How can one binder accommodate both greasy side chains and a charged tail? That is the problem posed by this site on the UPF0235 protein SAMN02745181_2130 from Verrucomicrobiales, where nonpolar residues from a strand and a helix lie beside a terminal loop carrying glutamates and lysine. None of the nanobodies here has been made or assayed, so all structures and binding effects are predictions.

Target sequence: MSGTQTLRVKATPNASKNKIIGWEHDHLAGDVLRVRIQSPPVDGKANKALTTYLAKALGISKSSITLTKGQTSRIKTFEIPANAALPEKE

Starting nanobody: QVQLQESGGGLVQAGGSLRLSCTTSGFFSRISDLSWFRQAPGEEREFVGRILPRRNRIRYADSVKGRFTISRDNAKNTFYLQMNSLKTEDTAVYYCAAWDRIDWNLYWGQGTQVTVSS

Modelled complex:
Amino acid sequence: MSGTQTLRVKATPNASKNKIIGWEHDHLAGDVLRVRIQSPPVDGKANKALTTYLAKALGISKSSITLTKGQTSRIKTFEIPANAALPEKE
Amino acid sequence: QVQLQESGGGLVQAGGSLRLSCTTSGFFSRISDLSWFRQAPGEEREFVGRILPRRNRIRYADSVKGRFTISRDNAKNTFYLQMNSLKTEDTAVYYCAAWDRIDWNLYWGQGTQVTVSS
């Protein structure tokens, strides 16, 4: 199966380490993946750090993950490969 | 402390078959998703197939559908990739990868080489 899927992420900056925490339901965005990130909350740096971490954590290339929405928002939307190994929701 | 170990790779002629194993230690019952990937030299890692053990759902990449089958043996804490009708383009290092539903980490094996000769 080729193509992309959408991943919504709620990132917490200034963390002591990068870590996927789990799925959370957001009233507006629906299911979001909660992630702690070791970057200051400067949007450009935090977004790059998050993208790099997600690529590593999901076992996909950095070129296959794109931040498409939420550059300045707490909920960020990524496109990733449709077959990426996302953890099962609950 | 959580480990995945692939085995069963080797050299095989086109049209032949191999069965790969992914043996898990320490977390077989905790696996929410187990995926097989492959990577040829100089190429990006490619999805092959996935099993959701608790839902008993299996999905395959189009390039291998009908030729490859994922299965498991709970008594041996092992998942299998049966590869039939092998082609030279199936040559790659094959990896298993699994999400641990308790600690939210994705774990990878070290890979096993499959080489398909014409």

Numbering is sequential along each chain, with no antibody scheme applied. The starting nanobody is the initial running best.

## Positions 50 and 103

What does R50->Q/D103->W do? The mutant ranks worse. In CDR2, R50 hydrogen-bonds to the backbone of target N83 and A84, whereas the shorter glutamine only grazes target A85 and L86. In CDR3, position 103 keeps its backbone hydrogen bond to target K19. Losing arginine seems the likelier cause, though the mutations are not separated.

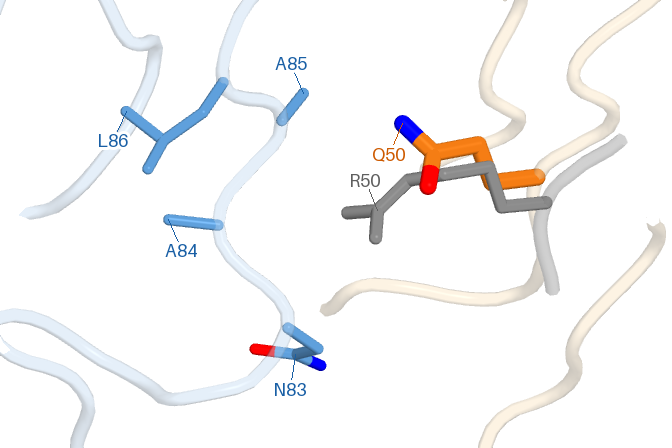
R50->Q, with the old side chain gray, the new one orange, and target N83, A84, A85 and L86 blue. In every panel, a dashed line is a polar contact in that particular model; some don't hold up in repeat predictions, and the text doesn't count them.

## Tyrosine and valine

How does S32->Y/L106->V fare? Computed binding goes down sharply. Beforehand, S32 in CDR1 brushes target E88, and L106 in CDR3 rests against target L58 in the helix. The mutant cannot be placed reliably, leaving its contacts unknown. Valine may be too short to reach the helix, but either mutation could be responsible.

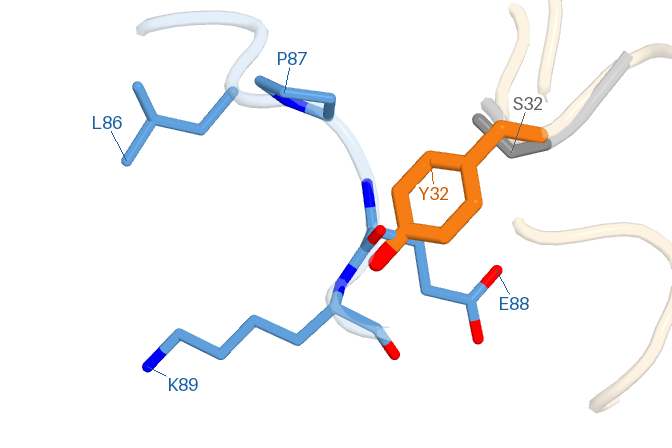
S32->Y near target L86 to K89, with the mutant laid onto the earlier pose.

## A ring at 106

Does L106->F suit the helix? The calculation strongly disfavors it. Leucine's contact with target L58 gives way to an uncertain binding arrangement. Both side chains are nonpolar, which suggests that shape matters here as well as greasiness.

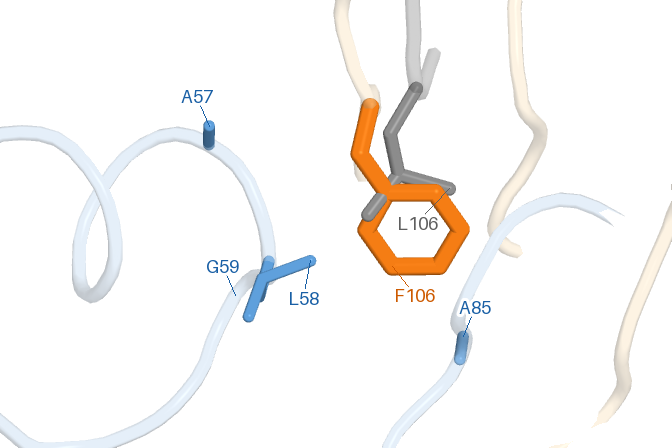
L106->F beside target A57, L58, G59 and A85.

## Positions 53 and 105

What comes of P53->V/N105->R? The ranking is essentially unchanged, and neither mutation is kept. N105 in CDR3 hydrogen-bonds to target K19, while arginine finds no lasting partner. Position 53 in CDR2 goes from no steady contact to skimming target E88. The hydrogen bond may be dispensable, unless valine offsets its loss.

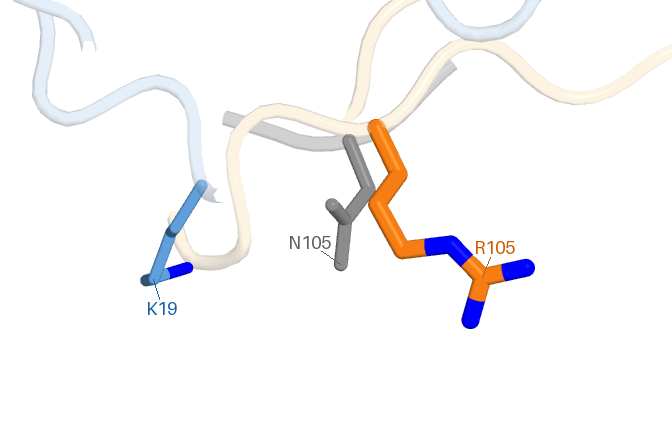
N105->R near target K19.

## Two CDR3 side chains

Is W104->I/L106->Y an improvement? It ranks far worse, with no dependable model of the complex. In the running best, binder W104 covers target I20, I21, G22 and W23 on the strand, plus P87 in the tail. Isoleucine probably cannot span that surface, and tyrosine may fit poorly where leucine meets target L58.

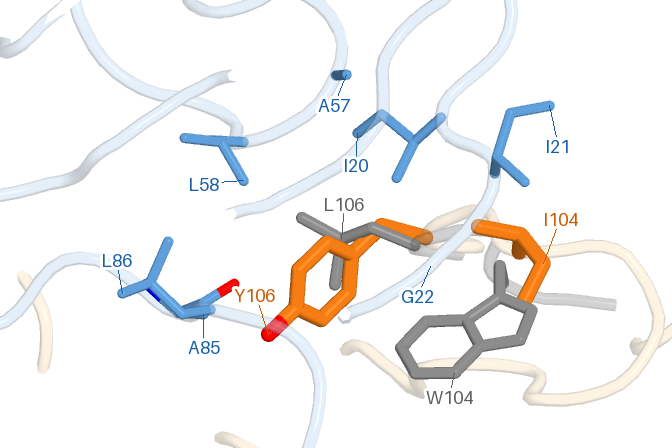
W104->I/L106->Y with target I20, I21, G22, L58 and A85.

## Lysine and tyrosine

What is the effect of R57->K/W99->Y? Computed binding falls steeply. R57 in CDR2 has no consistent partner, but W99 in CDR3 nestles among target I20, L58, A85, L86 and P87 and hydrogen-bonds to the A85 backbone. The mutant's placement is unresolved. Shrinking that central ring is the more plausible cause.

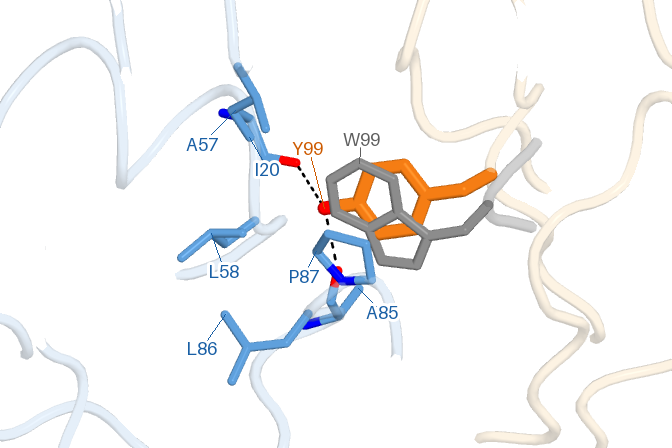
W99->Y among target I20, L58, A85, L86 and P87.

## Leucine at 99

What about W99->L alone? This mutant is heavily disfavored by the calculation and has no trustworthy bound position. Leucine is hydrophobic, but it lacks both the broad ring that bridges strand, helix and tail and the ring NH that can donate a hydrogen bond.

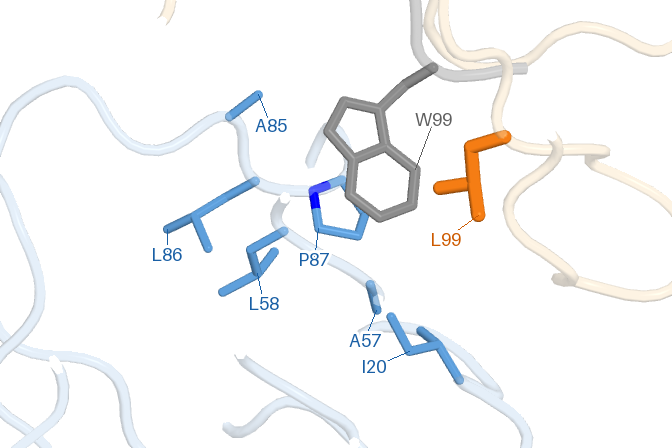
W99->L among target I20, L58, A85, L86 and P87.

## Isoleucine at 99

Does different branching, through W99->I, matter? It too ranks far below the running best. No reliable contacts emerge to replace tryptophan's. Taken with leucine, this suggests that a medium-sized aliphatic group cannot fill the space between target I20, L58 and the tail.

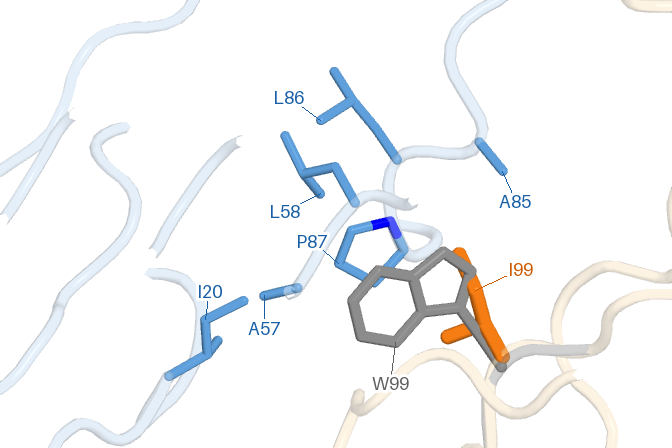
W99->I near target I20, L58 and A85 to P87, with the mutant laid onto the earlier pose.

## Leucine at 50

How does R50->L change things? Computed binding drops a long way, and the model settles on no convincing arrangement. Leucine's side chain cannot make arginine's hydrogen bonds to the backbone of target N83 and A84. Alongside the glutamine mutant, this points to a need for a long, positively charged donor.

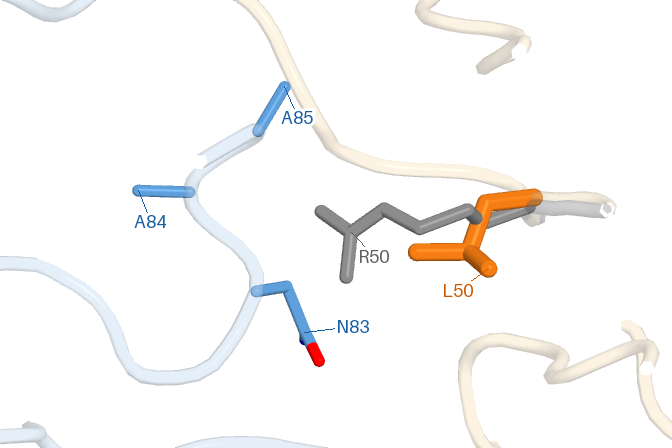
R50->L near target N83, A84 and A85, with the mutant laid onto the earlier pose.

## Two CDR2 arginines

Where does R55->G/R59->Y land? It ranks far worse, and its contacts cannot be read with confidence. In the running best, binder R55 forms a salt bridge with target E88, while binder R59 has no stable contact. Removing positive charges near an acidic tail could hurt, as could glycine's flexibility.

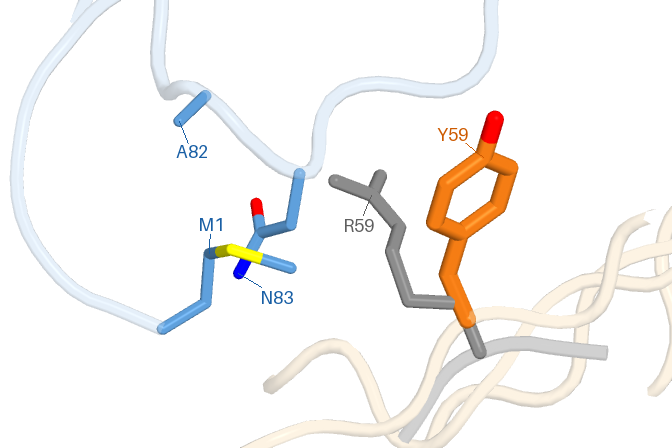
R59->Y with target M1, A82 and N83.

## Tryptophan at 106

How does L106->W perform? Computed binding goes down by a large margin. Leucine sits against target L58, but with tryptophan in its place the nanobody's position on the target is too uncertain to assign contacts. As with phenylalanine and tyrosine, the ring may be too bulky for the space beside the helix.

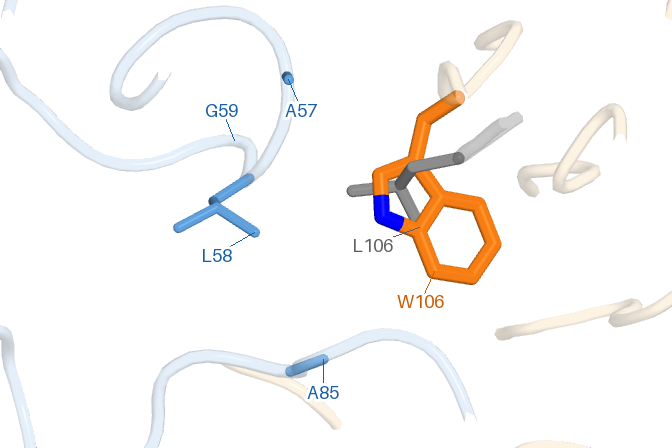
L106->W beside target A57, L58, G59 and A85.

## Positions 32 and 58

What happens with S32->Y/I58->T? Computed binding goes up, making this mutant the running best. Where serine only brushes target E88, tyrosine lies against target P87, E88 and E90 and hydrogen-bonds to the E88 backbone. Binder position 58, in CDR2, makes no steady contact either way.

The surroundings shift too. Binder R50 now packs against target E88 and takes over the salt bridge from R55, while binder L52 meets target E90. Binder D33 loses its close like-charge approach to target E88, and binder F47 leaves target N83. Tyrosine looks like the driver, although no mutant isolates it. Its presence here also casts suspicion on valine in the earlier S32->Y/L106->V pair.

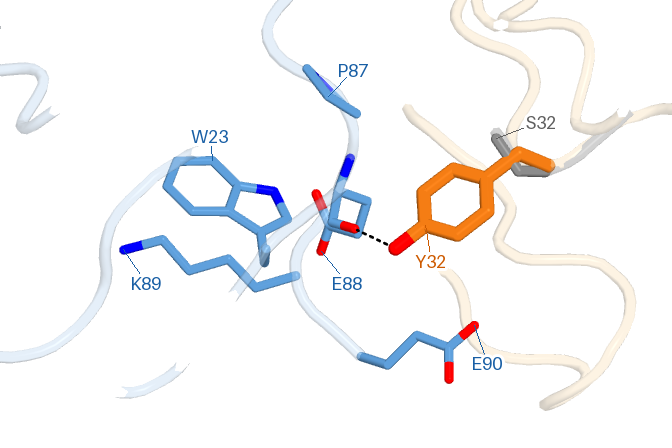
S32->Y with target W23 and P87 to E90, with the old binder laid onto the new pose.

## An isomer at 106

How does L106->I do in this new background? The calculation disfavors it by a wide margin. Both isomers touch target A85, and binder W99 even gains packing there, so the contacts do not explain the result.

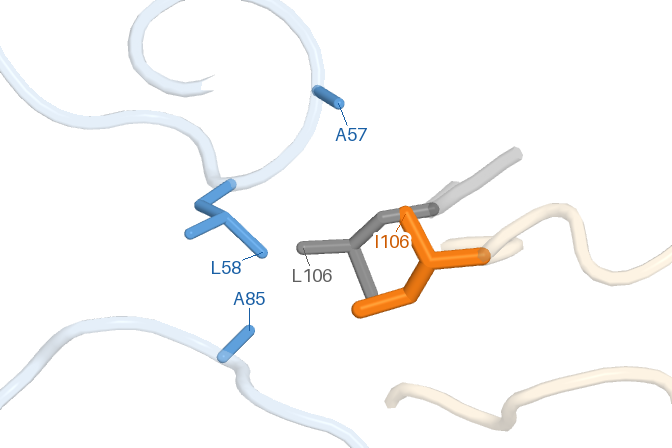
L106->I beside target A57, L58 and A85.

## Valine at 53

What does P53->V do by itself? It ranks better and joins S32->Y/I58->T in the running best. Neither proline nor valine holds a steady contact with the target. Releasing proline's backbone constraint might help CDR2 settle, but that is conjecture. The earlier neutral result involved another background and a second mutation.

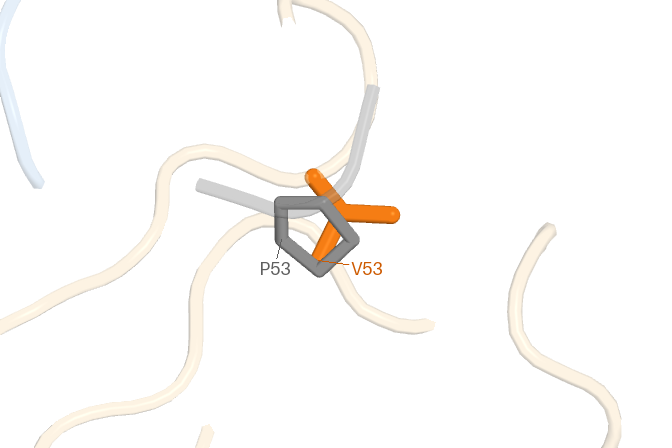
P53->V, with no target residue close enough to draw.

## A pair of isoleucines

How does F28->I/L106->I compare? Computed binding goes down. Position 28 in CDR1 has no regular partner before or after, and isoleucine at 106 retains leucine's contacts with target L58 and A85. Binder W104 loses its packing against target G22, however. Branching nearer the backbone at 106 may disturb CDR3, though the other mutation could contribute.

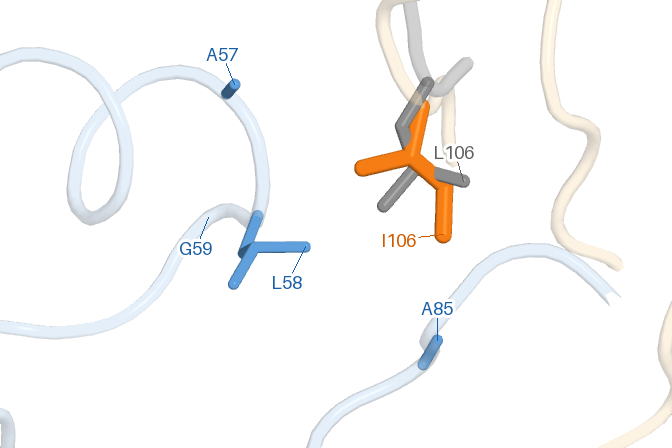
L106->I beside target A57, L58, G59 and A85.

## Positions 28 and 52

Does F28->Y/L52->I help? The mutant ranks far worse. Position 28 still makes no lasting contact. In CDR2, L52 touches target E88 and E90, but isoleucine reaches only E88. That lost packing may matter, even though binder R50 gains a hydrogen bond to the backbone of target L86.

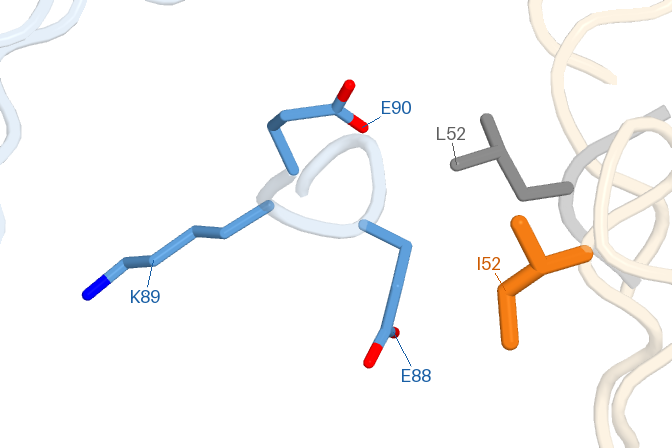
L52->I near target E88, K89 and E90.

## What this target wants

The best design overall carries S32->Y/P53->V/I58->T. It ranks far better than the start, and its interface is predicted with moderate confidence.

Final sequence: QVQLQESGGGLVQAGGSLRLSCTTSGFFSRIYDLSWFRQAPGEEREFVGRILVRRNRTRYADSVKGRFTISRDNAKNTFYLQMNSLKTEDTAVYYCAAWDRIDWNLYWGQGTQVTVSS

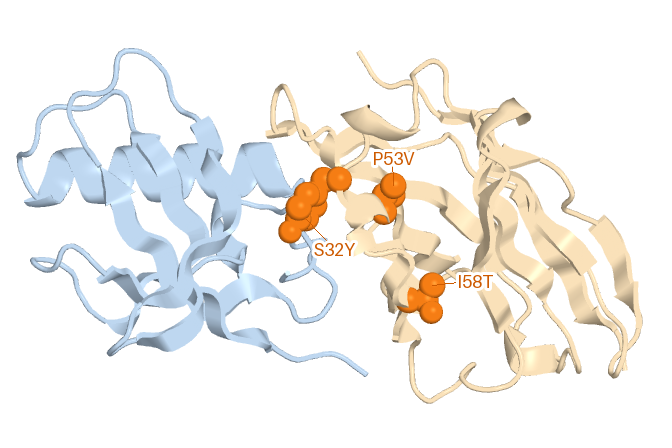
The final complex, with the target pale blue, the binder pale orange, and the S32->Y/P53->V/I58->T side chains as orange spheres.

On the nonpolar patch, the predictions favor large, closely fitting CDR3 side chains. Binder W99 bridges target I20, L58, L86 and P87 while hydrogen-bonding to the A85 backbone. Binder W104 covers the strand, and L106 meets target L58 and A85. Framework F37 and W108 add packing around target A85.

Along the tail, they favor packing combined with hydrogen bonds and positive charge. Binder Y32 and D33 engage the backbone of target E88, and binder L52 lies against target E88 and E90. Binder R50 and R59 form salt bridges with target E88, while binder R55 pairs with target E90. In this setting, valine is preferred to proline at binder position 53.

The calculations argue against shrinking W99, stripping charge from R50, or replacing L106, even with its isomer. Changes to binder W104, L52, R55 and R59 also look risky, though that evidence comes only from paired mutations.